Side-chain swaps in a nanobody against an L-asparaginase domain

A protein surface made of helices, loops and an exposed strand poses a mixed chemical problem. Its nonpolar parts favor burial, while its charged side chains and backbone groups need new partners for any water they give up. The site considered here was such a surface, on an L-asparaginase N-terminal domain-containing protein from Actinomycetes.

The target sequence was: MTDRILVLTTGGTIDKEYSLAGELVIGAPTVPRLLEPVLSTLEFRVEEVLAKDSLDLDDDDRALIRQRVLEAEEDRIVLTHGTDTMTATAEAIGTVRDRVVVLTGAMQPARMRDSDASFNLGAAVAAVQLLPPGVYVAMSGRVLPAGAVVKDRAAGVFLPA

The binder, a 122-residue nanobody, started as: QLQLVESGGGLVQAGGSLRLSCTASGFTGIMGWFRQGPGKEREFVASIGRSGRVAYYADSVKGRFTISRDNAKNTLYLQMNSLKSEDTAVYYCATTEGNRGAFDEEDEYAYWGKGTRVTVSS

A model of the two together, with the target as the first chain:
């Protein structure tokens, strides 16, 4: 338990793949395959909470995500999430005093060779081990507290608010 | 000619615990447990990467089941706690050909055991 990190997945671009019809759809979580090649003593428990584009999330979905974060036995939690409403979910989780929660995702599907998914996941795994209890977003090479980060949709990056 | 042999199935009361084992006769990649309940399609339960460090669980078993592997013994385990009647199924051990692919996609698993029956009574 002391070295175990919980990864909760909710879908978003990180988990998108092309369907047989040529459409980009959310598939199975990609986090396990991203983590497995990494030589490490860290243990990961991965659970899928939802499989939605972040624009399709409603208040009940965010409440479920919050519930899963608060019920976790692990005190280090990474949450993969679609980028468009990631900051809203970070704020909906609210104040946590006994665990570190880091939200991340990808601007390009993890299945694409040049995806930012592995970079962002690595930053989130590092951040969850180093930061004081709280809720944070790890995107665009930055790790920022919930409420202090915005997505610049035109530039496709996350910036301090 | 890779063989996977499950063991540890049986009859258990609801709320009880059971530990399944699966011994492989050769090299294994990502290993997983799947199950097929009466009148149902086979479904994913849990999987673990070759490292033994990355475990992925179906929502229906979260918090109750723990997957692990011992590569020195070439054995996969499933610790099942707080068993419910809906856990009644034939449980299958499976492995991918390499350490690649989706952890929960049945089609990625190339080799399968014959299964072990778990019955949870009330």
């Amino acid at each position: 338990m002391t070295d175990r990190i919980l990864v909760l997945t909710t879908g978003g671009t990180i988990d998108k793949e092309y369907s047989l019809a040529g459409e980009l759809v959310i598939g199975a979580p990609t986090v396990p395959r991203l983590l497995e090649p990494v030589l490490s003593t860290l243990e990961f428990r991965v659970e899928e909470v939802l499989a939605k584009d972040s624009l399709d999330l409603d208040d009940d979905d965010r409440a479920l995500i919050r519930q899963r974060v608060l019920e976790a036995e692990e005190d280090r939690i990474v949450l993969t999430h679609g980028t468009d409403t990631m900051t809203a979910t970070a704020e909906a989780i609210g104040t946590v005093r006994d665990r570190v929660v880091v939200l991340t995702g990808a601007m390009q599907p993890a299945r694409m060779r040049d995806s930012d998914a592995s970079f962002n996941l690595g930053a989130a795994v590092a951040a969850v081990q180093l930061l004081p209890p709280g809720v944070y977003v790890a995107m665009s090479g930055r790790v920022l507290p919930a409420g202090a980060v915005v997505k610049d949709r035109a530039a496709g990056v996350f910036l301090p608010a | 000619q890779l063989q996977l042999v499950e063991s540890g199935g049986g009859l258990v009361q609801a709320g009880g615990s059971l530990r399944l084992s699966c011994t492989a006769s050769g090299f294994t990649g990502i290993m997983g447990w799947f199950r097929q309940g009466p009148g149902k399609e086979r479904e994913f339960v849990a999987s673990i990467g070759r490292s033994g460090r990355v475990a992925y669980y179906a929502d229906s078993v979260k918090g109750r089941f723990t997957i692990s592997r011992d590569n020195a013994k070439n054995t996969l385990y499933l610790q099942m706690n707080s068993l419910k009647s809906e856990d009644t199924a034939v449980y299958y051990c499976a492995t991918t050909e390499g350490n690649r692919g989706a952890f929960d996609e049945e089609d990625e698993y190339a080799y399968w055991g014959k299964g072990t029956r778990v019955t949870v009574s009330s």

Residues were numbered sequentially along each chain, without an antibody numbering scheme. All structures and binding effects were computed rather than measured, and may be mistaken. Each candidate was compared with the parent sequence, meaning the best design up to that point.

The first candidate swapped alanine 55 to threonine, and the predicted result against the parent sequence was a tie. Both residues hydrogen bonded through their backbone to that of target Phe44 and Val46, a pairing that need not depend much on the side chain. Binder Ser51 and Asn99 lost hydrogen bonds to target Glu36 at no evident net cost. The swap was not kept.

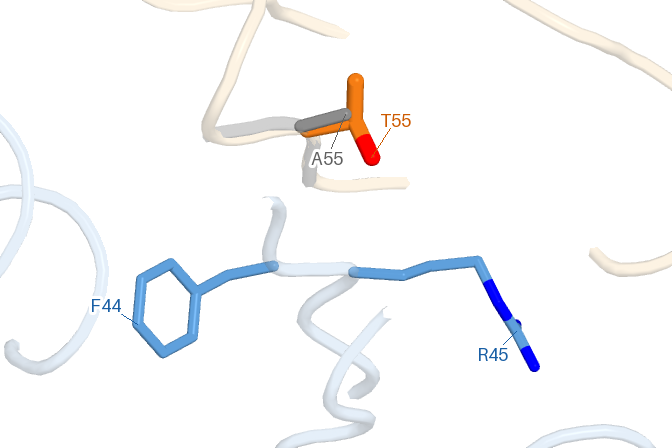
Alanine 55 to threonine, with the old side chain in gray, the new one in orange, and target Phe44 and Arg45 in blue. These views use one predicted model apiece and draw its polar contacts as dashes; only those that persist from model to model count as bonds in the text.

After the swap of serine 51 to asparagine, the binder showed about the same predicted affinity as the parent sequence. Serine had hydrogen bonded to target Glu36, whereas asparagine only grazed Glu36 and Val38. Binder Asn99 also lost its hold on Glu36, while binder Arg50 gained packing there. These hydrogen bonds seemed dispensable, and serine stayed.

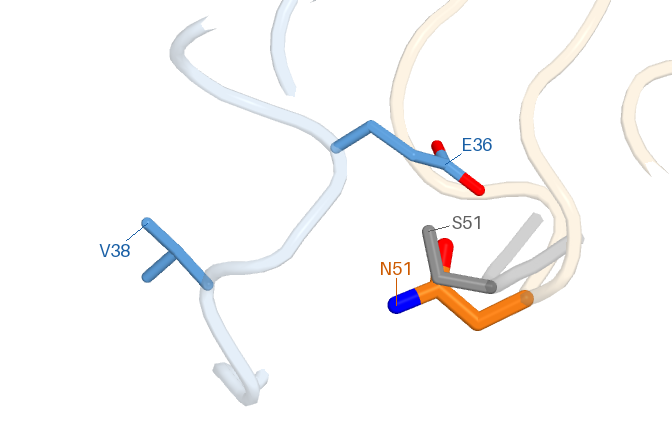
Serine 51 to asparagine, beside target Glu36 and Val38.

Bearing arginine 50 to methionine, serine 51 to histidine, valine 54 to tryptophan and glycine 101 to tyrosine, the next candidate was predicted to bind far less strongly. It could not be placed reliably on the target, so its contacts were unknown. Valine had rested against target Pro32 and Leu35, where tryptophan may have been too bulky, but no single swap could be blamed.

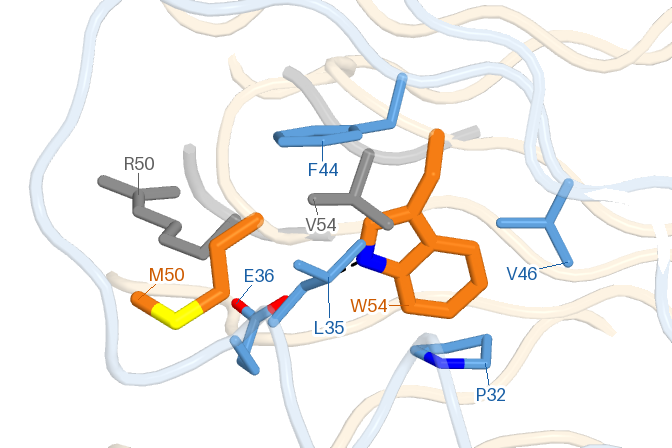
Valine 54 to tryptophan and arginine 50 to methionine, with target Pro32, Leu35, Glu36, Phe44 and Val46.

For the arginine 53 to lysine candidate, computed binding was far weaker than that of the parent sequence. Arginine had packed against target Thr41 and paired with the backbone of target Phe44, but lysine yielded no trustworthy arrangement. Since both are positive, the difference probably lay in arginine's longer reach or its flat guanidinium group, which donates hydrogen bonds in several directions.

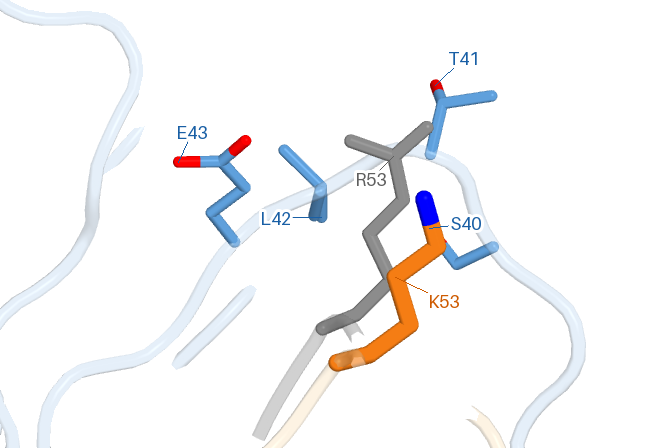
Arginine 53 to lysine, near target Ser40, Thr41, Leu42 and Glu43.

Setting phenylalanine 103 to tryptophan against the parent sequence gave a large predicted advantage to the candidate. Phenylalanine had covered Pro32 and Glu36 on a target helix, and the larger ring also reached Arg33. Binder Ile30 gained packing on target Glu36, binder Val54 reached target Phe44, and binder Asn99 bonded to the Arg33 backbone. This broader fit apparently outweighed the hydrogen bonds that binder Ser51 and Asn99 lost to Glu36. Tryptophan was carried forward.

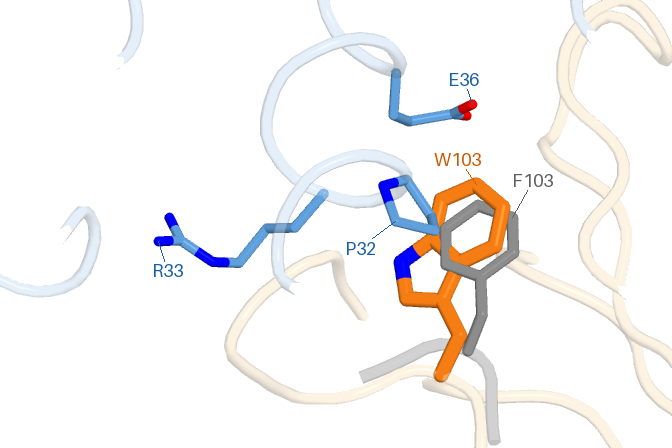
Phenylalanine 103 to tryptophan, with target Pro32, Arg33 and Glu36.

Swapping aspartate 104 to isoleucine brought a large loss in predicted affinity. Aspartate had only skimmed Ala28 and Pro29 in a target loop. Isoleucine packed against Ala28, and binder Ser51 regained its bonds to target Glu36, but binder Ile30 left Glu36 and binder Asn99 left target Arg33. The branched, nonpolar side chain may have shifted its own loop, so that a new contact cost more than it gave.

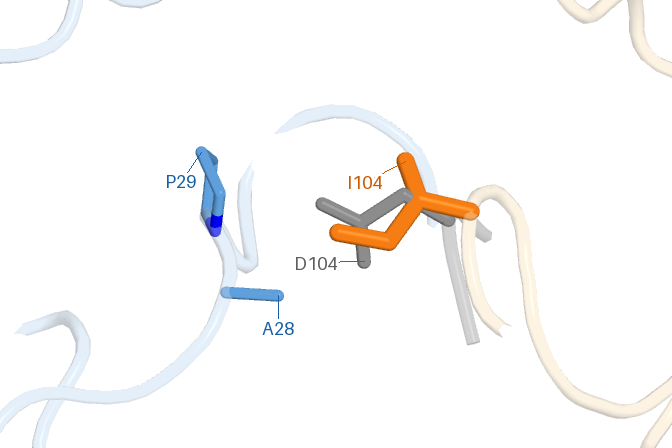
Aspartate 104 to isoleucine, beside target Ala28 and Pro29.

With arginine 50 to tyrosine, alanine 55 to serine, tyrosine 56 to phenylalanine and aspartate 104 to threonine, the binder was expected to bind far less strongly. Positions 50 and 55 kept their backbone hydrogen bonds. Phenylalanine retained tyrosine's packing on target Pro29, Pro32 and Val46 and added Glu47 and Glu48, while threonine, like aspartate, made little contact. The contacts did not explain this loss.

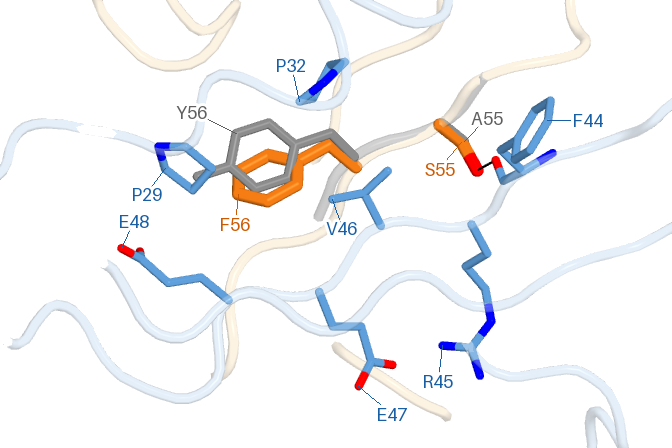
Tyrosine 56 to phenylalanine and alanine 55 to serine, with target Pro29, Pro32 and the strand from Phe44 to Glu48.

Next came glycine 49 to tyrosine, arginine 50 to lysine, valine 54 to isoleucine and asparagine 99 to tyrosine, a candidate whose modelled binding was far weaker. In the parent sequence, Val54 had nestled against target Pro32, Leu35 and Phe44, and Asn99 had held target Arg33. No dependable complex emerged after the swaps. Crowding by the larger side chains was plausible, though the cause could not be isolated.

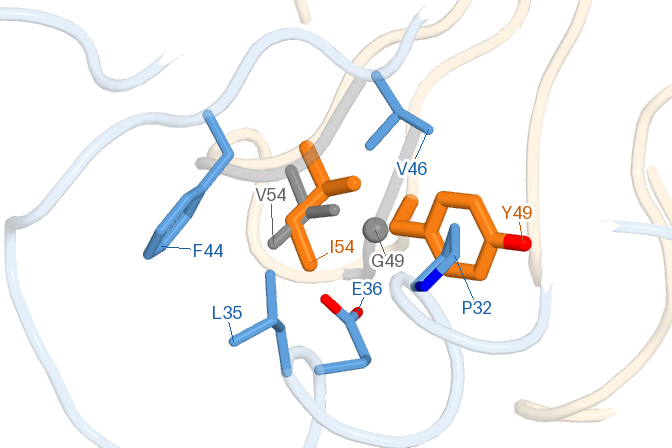
Valine 54 to isoleucine and glycine 49 to tyrosine, near target Pro32, Leu35, Glu36, Phe44 and Val46.

When asparagine 99 to threonine was compared with the parent sequence, the predicted advantage lay with the parent. Asparagine had bonded to the backbone of target Arg33 and packed against Arg33 and Glu36. Threonine scarcely met Arg33, and binder Trp103 lost its packing there too. The shorter side chain probably could not reach as far as the amide.

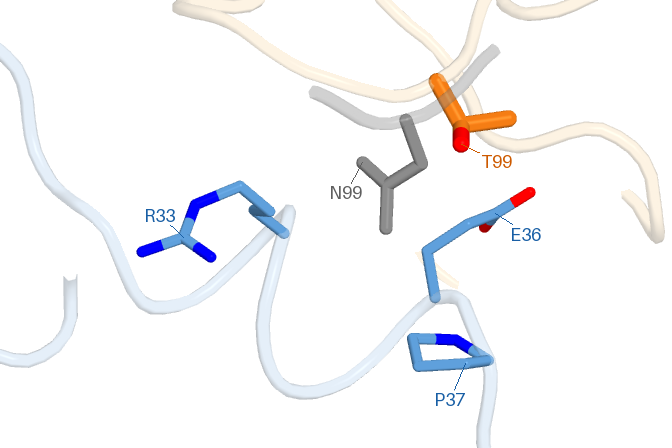
Asparagine 99 to threonine, with target Arg33, Glu36 and Pro37.

After arginine 100 to proline, the binder showed a gain in predicted affinity. Both residues merely brushed target Arg33, so direct contacts offered no explanation. Proline may have stiffened the binder loop, or it may have helped to remove a positive charge near Arg33. Proline joined Trp103 in the parent sequence.

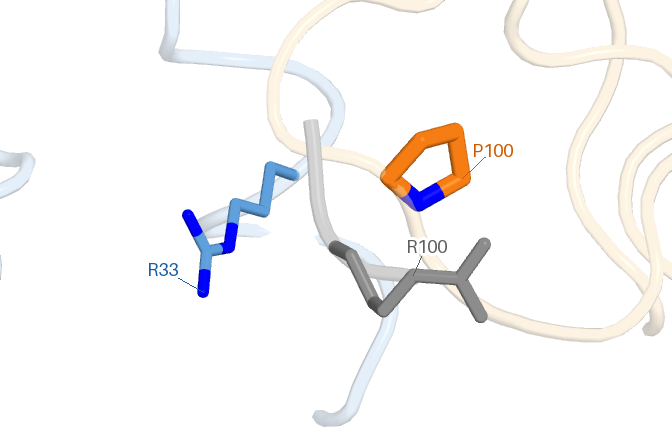
Arginine 100 to proline, beside target Arg33.

Carrying tyrosine 56 to serine, the binder was computed to hold the target far less strongly. The ring had spanned target Pro29, Pro32 and Val46, bridging loop, helix and strand. Serine made only glancing contact with Pro32 and Val46, presumably being too small and polar to cover this nonpolar patch.

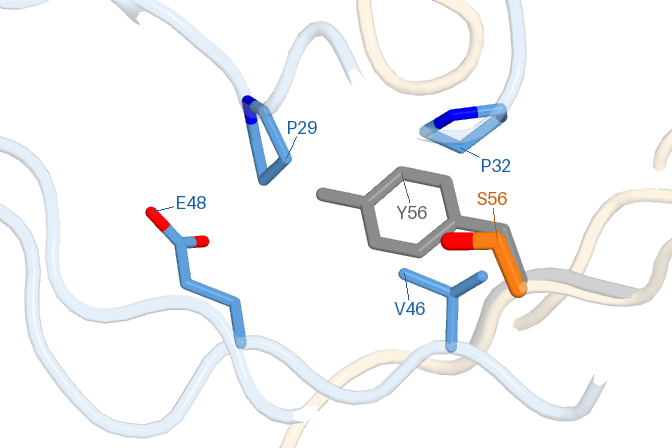
Tyrosine 56 to serine, with target Pro29, Pro32, Val46 and Glu48.

For the candidate combining glycine 49 to asparagine, arginine 53 to serine, valine 54 to lysine and aspartate 104 to serine, predicted binding was far weaker. Its position on the target was uncertain. In the parent sequence, Arg53 by now hydrogen bonded to the backbone of target Leu35, Glu36, Val38 and Ser40, a network that serine could hardly span. Lysine would also have brought charge to valine's nonpolar seat. Either could have contributed.

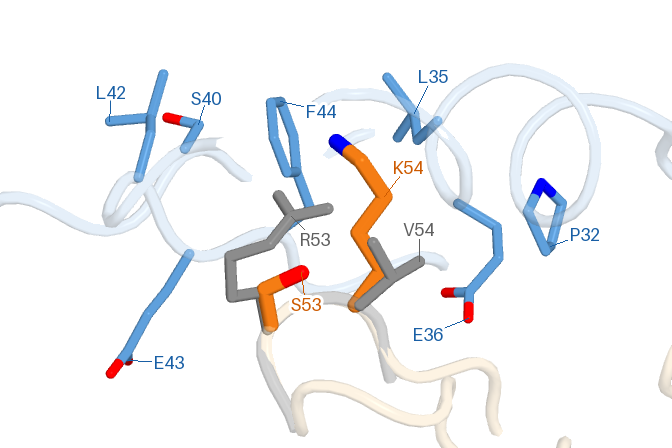
Arginine 53 to serine and valine 54 to lysine, laid onto the parent sequence's pose, with target residues including Pro32, Leu35, Glu36, Ser40 and Phe44.

Asparagine 99 to lysine, weighed against the parent sequence, left the predicted advantage with the parent. Asparagine's hydrogen bond to target Arg33 and its packing on Arg33 and Glu36 vanished, and lysine found no lasting partner. Binder Trp103 again lost Arg33. Because neutral threonine had also fallen short, the missing amide was a likelier shared cause than charge repulsion.

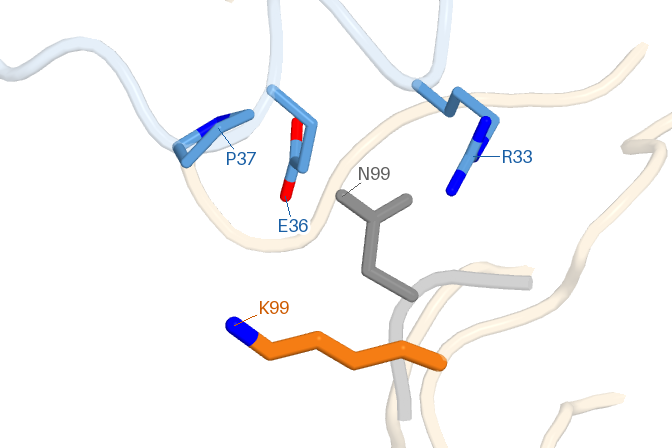
Asparagine 99 to lysine, near target Arg33, Glu36 and Pro37.

Following tyrosine 56 to isoleucine, modelled affinity fell far below that of the parent sequence. Isoleucine kept target Pro32 but gave up Pro29 and Val46. Taken with serine, this suggested that nonpolar character was insufficient without the reach to cross the patch.

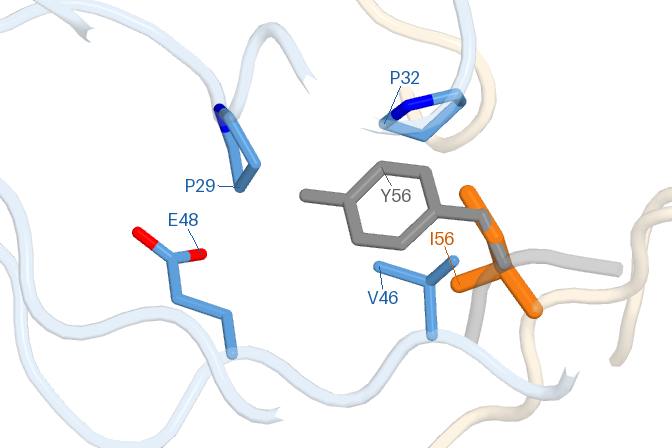
Tyrosine 56 to isoleucine, with target Pro29, Pro32, Val46 and Glu48.

Bearing alanine 55 to threonine, tyrosine 56 to methionine, glycine 101 to glutamate and aspartate 104 to serine, the binder was predicted to bind more strongly. Threonine kept the strand pairing and added a hydrogen bond to the backbone of target Phe44. Long, flexible methionine covered target Pro29, Pro32 and Val46 as tyrosine had. Where glycine had made little contact, glutamate packed against target Arg33 and Arg111 and formed a salt bridge with Arg33. Serine stayed at the fringe, binder Glu105 gained packing on target Ala28, and binder Trp103 lost Arg33. The salt bridge was an appealing explanation, especially as threonine alone had tied earlier, but the credit could not be divided. All four swaps were kept.

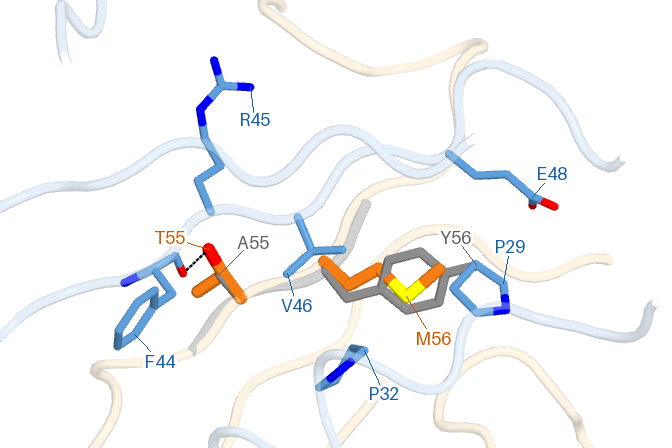
Tyrosine 56 to methionine and alanine 55 to threonine, with target Pro29, Pro32, Phe44, Arg45, Val46 and Glu48.

That candidate was the best overall, with a confidently modelled interface and far stronger predicted binding than the start. It carried Thr55, Met56, Pro100, Glu101, Trp103 and Ser104.

Its sequence was: QLQLVESGGGLVQAGGSLRLSCTASGFTGIMGWFRQGPGKEREFVASIGRSGRVTMYADSVKGRFTISRDNAKNTLYLQMNSLKSEDTAVYYCATTEGNPEAWSEEDEYAYWGKGTRVTVSS

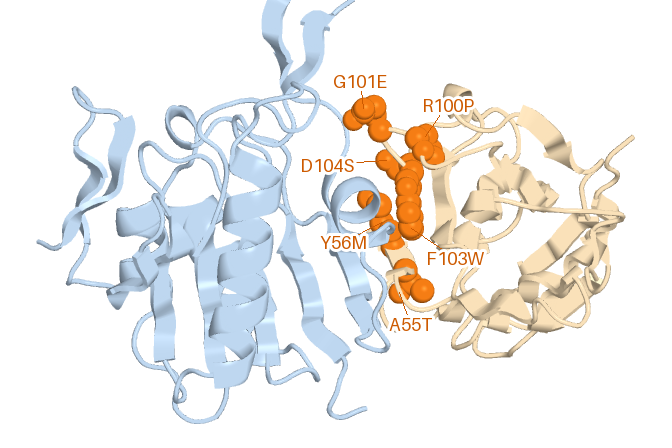
The final complex, with the target in pale blue, the binder in pale orange and side chains that differ from the start as orange spheres.

The predictions favored a binder whose backbone at positions 53, 55 and 57 paired with the target strand at Phe44 and Val46. Around that pairing they favored arginine at 53 to bond with the target backbone, a compact valine at 54, and a far-reaching, largely nonpolar side chain at 56, such as tyrosine or methionine. Facing target Pro32, Arg33 and Glu36, they preferred asparagine at binder position 99, proline at 100 and tryptophan at 103, with glutamate at 101 supported only in combination. Binder Asp59 and Lys62 made salt bridges to target Arg68 and Glu71, respectively, but were never varied. The predictions argued against lysine at 53, small or short branched residues at 56, threonine or lysine at 99, isoleucine at 104 and, less certainly, added bulk or charge at 54.